# Mutations in a minibinder against an ester cyclase

The binder covers a largely hydrophobic patch on an ester cyclase from an Actinomycetes bacterium. Helices and neighbouring strands form this surface, which is bordered by a glutamate-rich turn and the target's C-terminal tail.

Target sequence, possibly one domain of the protein: MRQMVLKVGVATLAAVVLHRLRRRHRGGHEDVVRAYFDAWSDGDGEAMRDLVSDDYQAHVHMLEGTEERDADELISVVGSHAEAFSEVDYELHEVISHNGCVAVRATMHASHEETGRDGEIDGIAILRFDGDRIAEEWSSWDYLGLAGQLGLVESA

Starting binder, 67 residues: PIKTLTRADIRTILEAGFVEPVFNGEYLSLPDPEDRETVRAGHALFKFFESFGMSREMFVRFLRANA

This is the structural model for those sequences.
């Protein structure tokens, strides 16, 4: 009875430890994703460099197709984004982690420097991890919706 | 007459074909005031999309598709 109780206790403890390790690993990717959007909000290219892999590749669906972007281009766009917008805040609605990918539905809120108007843009992203770093991204955002809010195009 | 066009970003709008600049051997000009307003609006819109990483080539395709 004591040895049988020990065997059951050891197996239960191992299951608890494995569960906690798996939960911590999933939380690690979601923490990196939140830091990724914080780097966009802050215009922090140095932080962004640390969050993505050296071979990072993004596939950003835009109006007339898909823009491809490596890590150096990502850092450049983080800078341009921070010059064009102030008070940037990425609100994350859903953050769903599965099999080394994180899917995000988000809204960016910002003030546009050139027009002086506030606006928001909705989008989705899928971020694939290699280890603790983001290695690949697929995303789509409502760019024309924001352009309309800012008065840069006429609303349909 | 419009003043000198000196930025590469403005070149993007010119290449989309919405306006016809006049070159005097030294600088480009846009004599029609409506064309000057078109360039200003297009430049602002390009800078907006560029801030999200849109390439010049994709922006020109977008303008041509909506010409």
């Amino acid at each position: 009875m004591r040895q049988m109780v020990l065997k059951v206790g050891v197996a239960t403890l191992a299951a608890v430890v494995l569960h906690r390790l798996r939960r911590r690993h999933r939380g690690g990717h979601e923490d990196v994703v939140r830091a990724y959007f914080d780097a966009w909000s802050d215009g922090d290219g140095e932080a962004m460099r640390d969050l993505v892999s050296d071979d990072y590749q993004a596939h950003v669906h835009m109006l007339e197709g898909t823009e491809e972007r490596d890590a150096d281009e990502l850092i450049s766009v983080v800078g341009s984004h921070a010059e064009a917008f102030s008070e940037v805040d990425y609100e994350l609605h859903e953050v769903i982690s599965h099999n080394g990918c994180v899917a995000v539905r988000a809204t960016m809120h910002a003030s546009h420097e050139e027009t002086g108007r506030d606006g928001e843009i909705d989008g989705i992203a899928i971020l694939r991890f290699d280890g603790d770093r983001i290695a690949e991204e697929w995303s789509s955002w409502d760019y024309l919706g924001l352009a309309g809010q800012l008065g840069l195009v006429e609303s349909a | 007459p419009i003043k000198t066009l000196t930025r590469a970003d403005i070149r993007t709008i010119l290449e989309a074909g919405f306006v016809e600049p006049v070159f005097n051997g030294e600088y480009l000009s846009l004599p029609d005031p409506e064309d000057r307003e078109t360039v200003r609006a297009g430049h602002a819109l390009f800078k907006f999309f560029e801030s999200f990483g849109m390439s010049r080539e994709m922006f020109v395709r977008f303008l041509r598709a909506n010409a």

All structures and outcomes here come from computational prediction, and none has been tested experimentally. Each candidate is compared with the parent, the best design so far. Mutations always refer to the binder.

## Phe62Tyr

Phe62, in the binder's fourth helix, rests against target Leu63 and Glu64. Tyrosine here is computed to be strongly unfavorable. The candidate has no reliable bound arrangement, perhaps because the added hydroxyl finds neither room nor a partner.

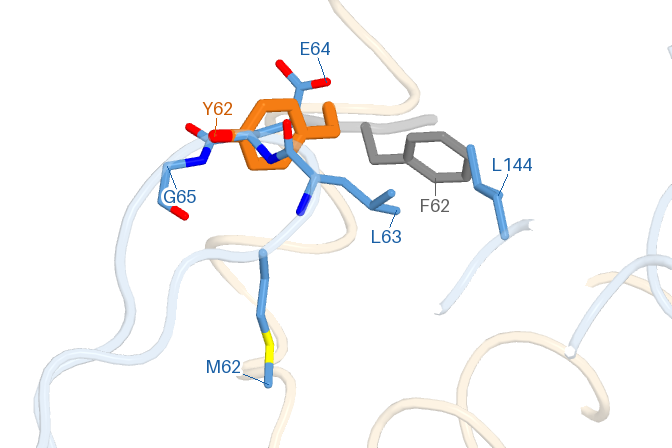
Phe62Tyr overlaid on the parent's pose near target Leu63, Glu64 and Leu144, with the old side chain gray, the new one orange and target residues blue. Dashes in these pictures mark polar contacts in a single prediction; the text follows the consensus of the predictions, so the two can differ.

## Phe52Leu

In the third helix, Phe52 lies among target His81, Phe85, Tyr143 and Leu146, and its backbone hydrogen-bonds to target Arg69. Predicted binding is sharply reduced with leucine, and the binder's placement becomes uncertain. A smaller, branched side chain probably cannot fill this aromatic pocket as a flat ring does.

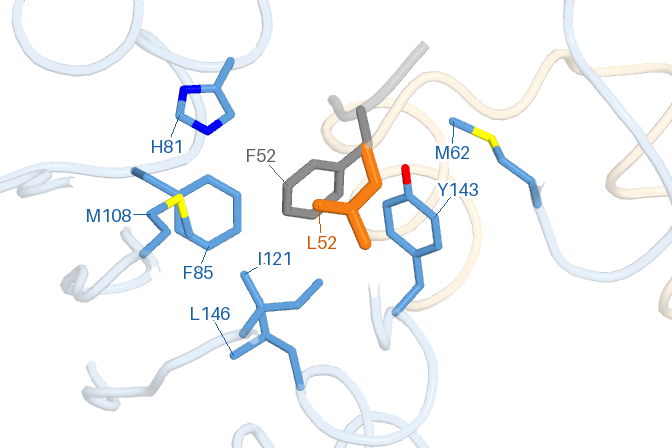
Phe52Leu overlaid on the parent's pose among target His81, Phe85, Tyr143 and Leu146.

## Phe48Asn + Phe49Leu + Ser51Ile

All three positions are in the third helix. Phe48 contacts target Phe85, Leu146, Ala147, Leu150 and Leu152, while Phe49 touches target Leu63 and Tyr143. Ser51 only grazes the target around Ser80 and His81. The combination is predicted to be highly beneficial and becomes the parent.

Asn48 hydrogen-bonds to target His112 and keeps the Leu152 contact, Leu49 retains only target Tyr143, and Ile51 leans on target Ser80. Binder Thr4 gains a hydrogen bond to the backbone of target Gly151 and contacts with Val153 and Glu154, while binder Leu45 leaves target Leu152. This candidate alone cannot show which mutation is responsible.

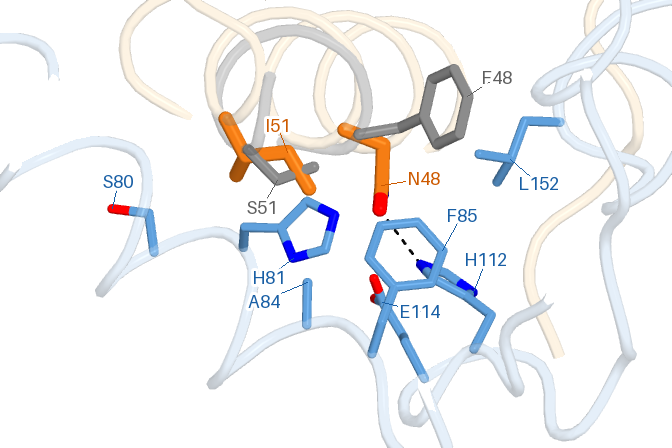
Phe48Asn and Ser51Ile beside target Ser80, Phe85, His112 and Leu152.

## Ser55Lys

Ser55, in the loop between the third and fourth helices, hydrogen-bonds to target Glu67 through both backbone and side chain. Lysine is predicted to be neutral, so the parent stays. It keeps the backbone bond, lies along Glu67, bonds to the backbone of target Glu68 and forms a salt bridge with target Glu73. These exposed interactions may merely compensate for the lost serine hydrogen bond.

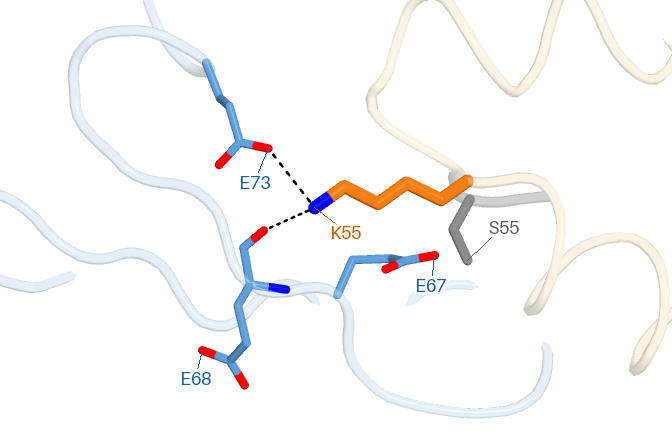
Ser55Lys with target Glu67, Glu68 and Glu73.

## Ser55Asp

The same serine, with its two hydrogen bonds to target Glu67, now becomes aspartate. The mutation is computed to be very unfavorable, and no dependable complex emerges. Repulsion from the nearby glutamates is a likely cause, and would explain why serine and lysine are both tolerated.

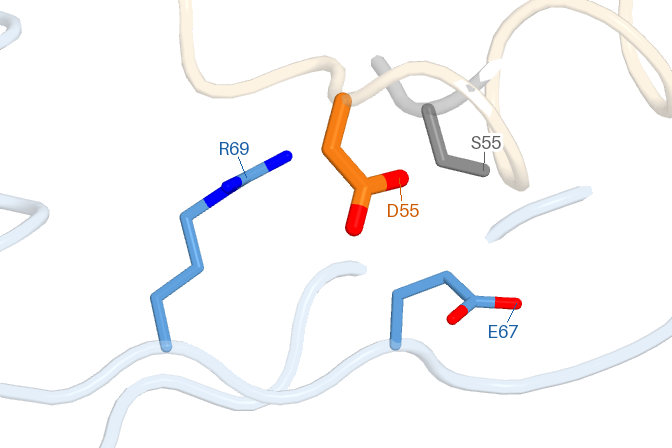
Ser55Asp near target Glu67 and Arg69.

## Thr6Val + Ala44Pro + Phe62Ile

Thr6, in the binder's N-terminal loop, touches target Glu154, and Ala44 in the third helix just reaches target Leu152. Phe62 sits against target Leu63 and Leu144 in this parent. Together the mutations are predicted to be severely deleterious, leaving the binding mode unresolved. Valine removes a hydroxyl, proline can disrupt a helix and isoleucine replaces a ring, but their effects cannot be separated.

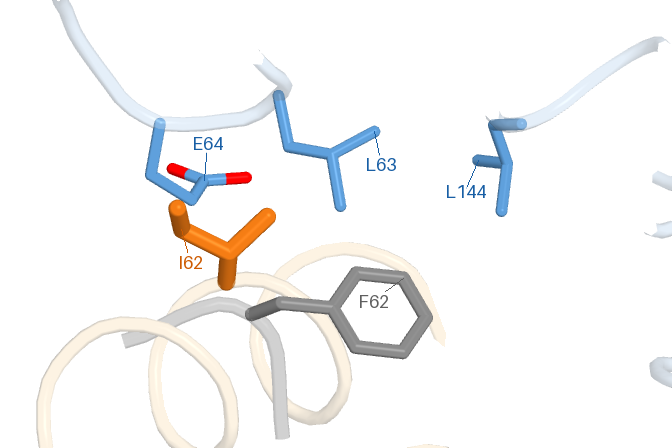
Phe62Ile overlaid on the parent's pose beside target Leu63, Glu64 and Leu144.

## Leu5His

Leu5, in the N-terminal loop, makes backbone-to-backbone hydrogen bonds with target Leu152 and Glu154 and touches target Val153. With histidine, predicted binding is greatly reduced and the binder cannot be placed reliably. Histidine could make the same backbone bonds, so leucine's hydrophobic side chain may be what holds this segment in position.

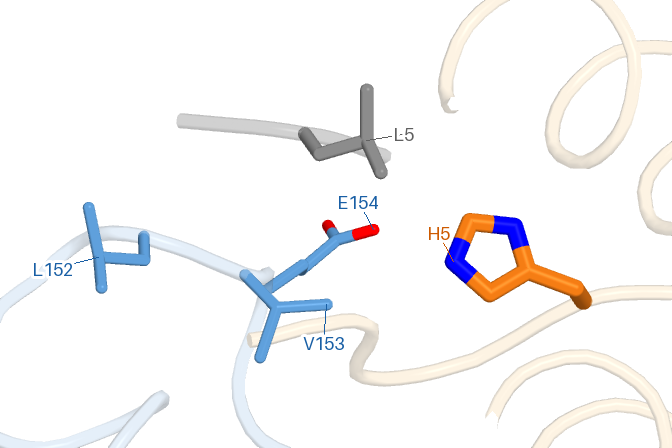
Leu5His overlaid on the parent's pose along target Leu152, Val153 and Glu154.

## Met54Thr

Met54, in the loop after the third helix, lies against target Met62 and Leu63. Threonine leaves predicted binding essentially unchanged, and the parent is retained. The shorter side chain only skims target Met62, Leu63 and Glu67. Meanwhile binder Leu49 reaches target Leu63 and the backbone of binder Arg7 bonds to target Glu154, which may offset the lost packing.

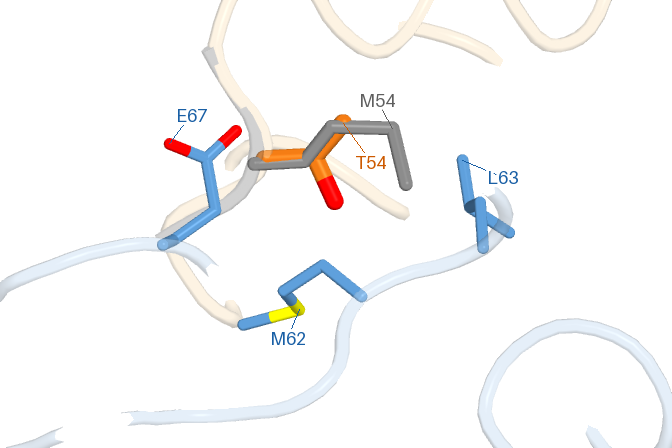
Met54Thr with target Met62, Leu63 and Glu67.

## Ala65Asp

Ala65, in the fourth helix, makes marginal contact with target Glu64. Aspartate is predicted to be strongly deleterious, and the complex is no longer well defined. It probably brings two negative charges too close, and it also suits a helix less well than alanine.

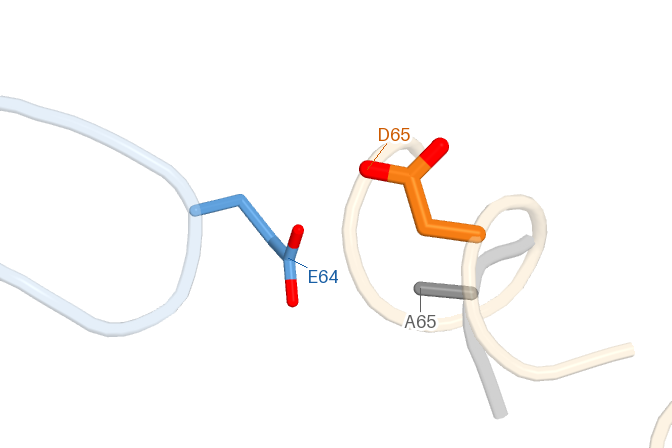
Ala65Asp overlaid on the parent's pose next to target Glu64.

## Thr6Ser

Thr6 rests on Glu154 in the target's tail. Serine is computed to be unfavorable. It hardly reaches Glu154, and binder Leu5 loses its contact with target Val153. Threonine's methyl group may both add packing and favor an extended backbone alongside the tail.

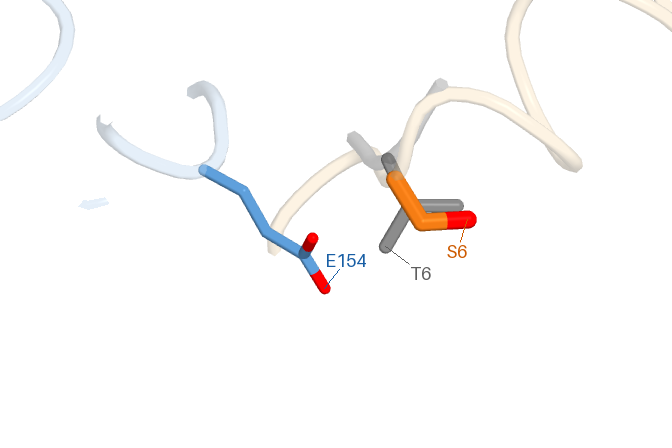
Thr6Ser beside target Glu154.

## Phe62Trp

Tryptophan replaces the ring that contacts target Leu63 and Leu144. Predicted binding is markedly reduced, with no trustworthy placement of the binder. Since tyrosine also fares poorly, the site seems to have little room for anything larger than phenylalanine.

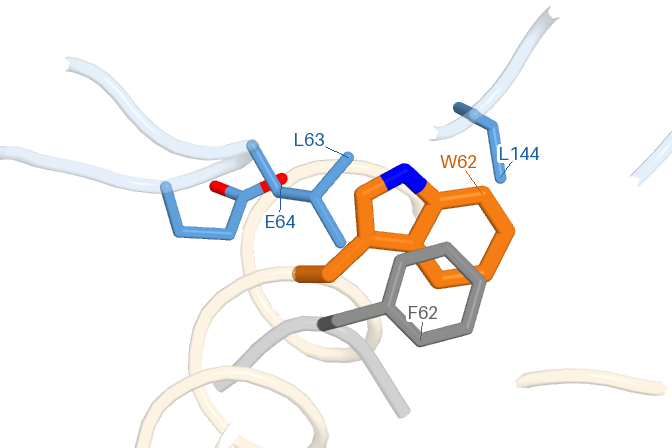
Phe62Trp overlaid on the parent's pose near target Leu63, Glu64 and Leu144.

## Lys3Asn

Lys3, near the binder's N terminus, only brushes target Gly151 and Leu152. Asparagine is computed to be highly unfavorable and leaves the binder's position in doubt. Such faint contacts do not explain the result, although losing a positive charge near the acidic tail could contribute.

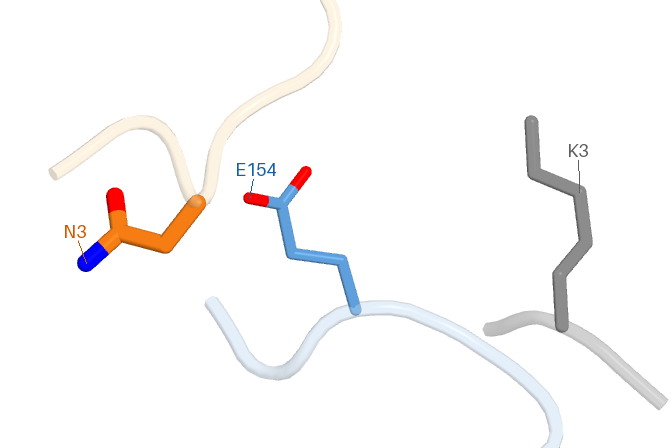
Lys3Asn overlaid on the parent's pose near target Glu154.

## Ile51Ser

Ile51 contacts target Ser80, and this mutation restores the starting serine. Predicted binding is improved, and the candidate becomes the parent. Ser51 forms a backbone-to-backbone hydrogen bond with target His81. Binder Leu49 shifts from target Tyr143 to Leu63, and binder Asn48 loses its hydrogen bond to target His112. The smaller side chain may let the third helix settle closer to the target.

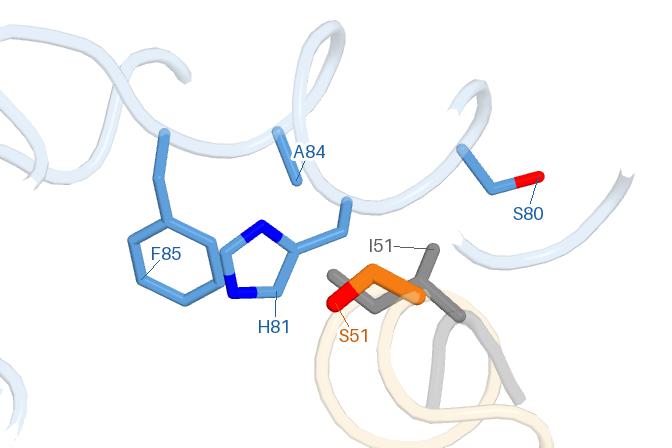
Ile51Ser beside target Ser80, His81, Ala84 and Phe85.

## Asn48Phe

Asn48 now touches only target Leu152. Returning to phenylalanine is predicted to be beneficial, and this candidate is carried forward as the parent. The ring again contacts target Phe85, Leu146, Ala147, Leu150 and Leu152, a hydrophobic pocket that probably suits it better than a small polar amide.

With both reversions made, Phe49Leu is the only difference from the start, so the overall predicted gain belongs to it. Leucine may fit more easily between the neighbouring rings, though the contacts do not establish this.

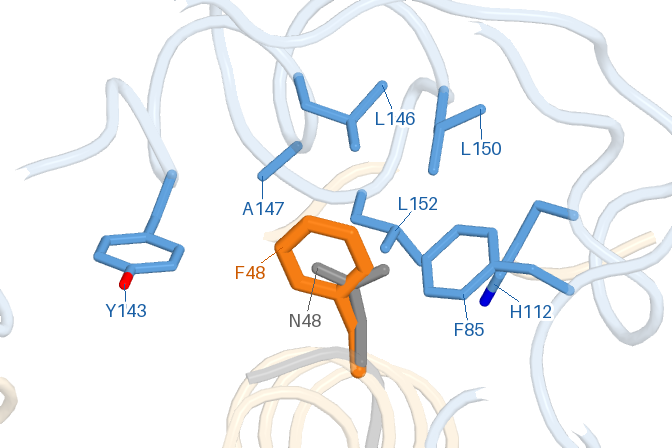
Asn48Phe among target Phe85, Leu146, Ala147, Leu150 and Leu152.

## Phe62Leu

Phe62 still lies against target Leu63 and Leu144 in the new parent. Leucine is predicted to be severely deleterious, and no convincing complex results. Hydrophobicity alone appears insufficient, as the site probably needs the ring's reach and flat shape.

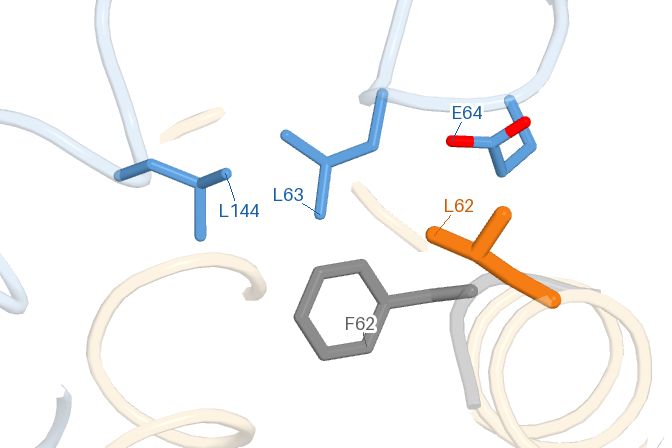
Phe62Leu overlaid on the parent's pose beside target Leu63, Glu64 and Leu144.

## Phe62Asn

Asparagine takes the place of the same ring against target Leu63 and Leu144. Predicted binding is drastically reduced, again without a reliable bound arrangement. A short polar side chain presumably packs poorly against two leucines, consistent with a narrow preference for phenylalanine.

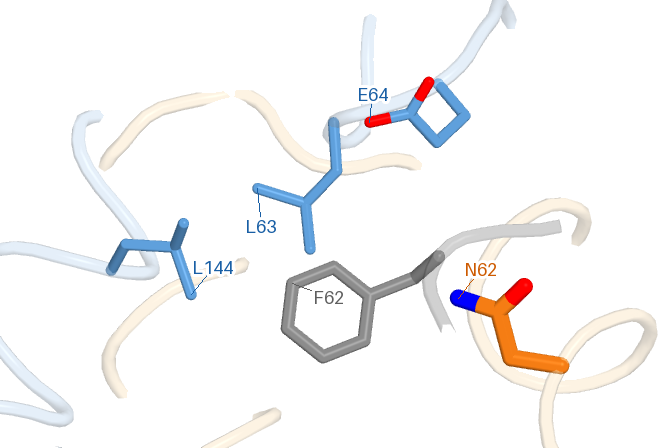
Phe62Asn overlaid on the parent's pose near target Leu63, Glu64 and Leu144.

## The final design and the target's preferences

The best design is the starting binder with Phe49Leu alone. Its predicted binding is greatly improved over the start, and its interface is modelled with confidence.

Final sequence: PIKTLTRADIRTILEAGFVEPVFNGEYLSLPDPEDRETVRAGHALFKFLESFGMSREMFVRFLRANA

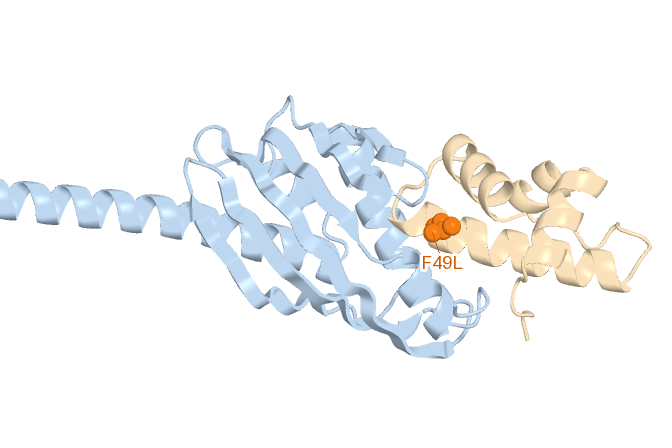
The final complex, with the target pale blue, the binder pale orange and the side chain of Phe49Leu as orange spheres.

The predictions favor three phenylalanines as anchors. Binder Phe48 fills the pocket from target Phe85 to Leu146, Leu150 and Leu152. Binder Phe52 sits among target His81, Phe85, Met108, Tyr143 and Leu146, and binder Phe62 meets target Leu63 and Leu144, where larger, smaller and polar replacements all fare badly. Beside these rings, leucine is preferred to phenylalanine at binder position 49, and serine to isoleucine at 51.

Along the target's tail, the predictions favor an extended binder segment, hydrogen-bonded through Thr4, Leu5 and Arg7. Leu5 and Thr6 are worth keeping, as is Lys3, although its role is unclear.

At the target's acidic turn, binder Met58 and Arg61 provide packing but were not varied. Binder position 54 tolerates methionine or threonine, and 55 accepts serine or lysine. The predictions argue against negative charge at binder positions 55 and 65, which face target Glu67 and Glu64.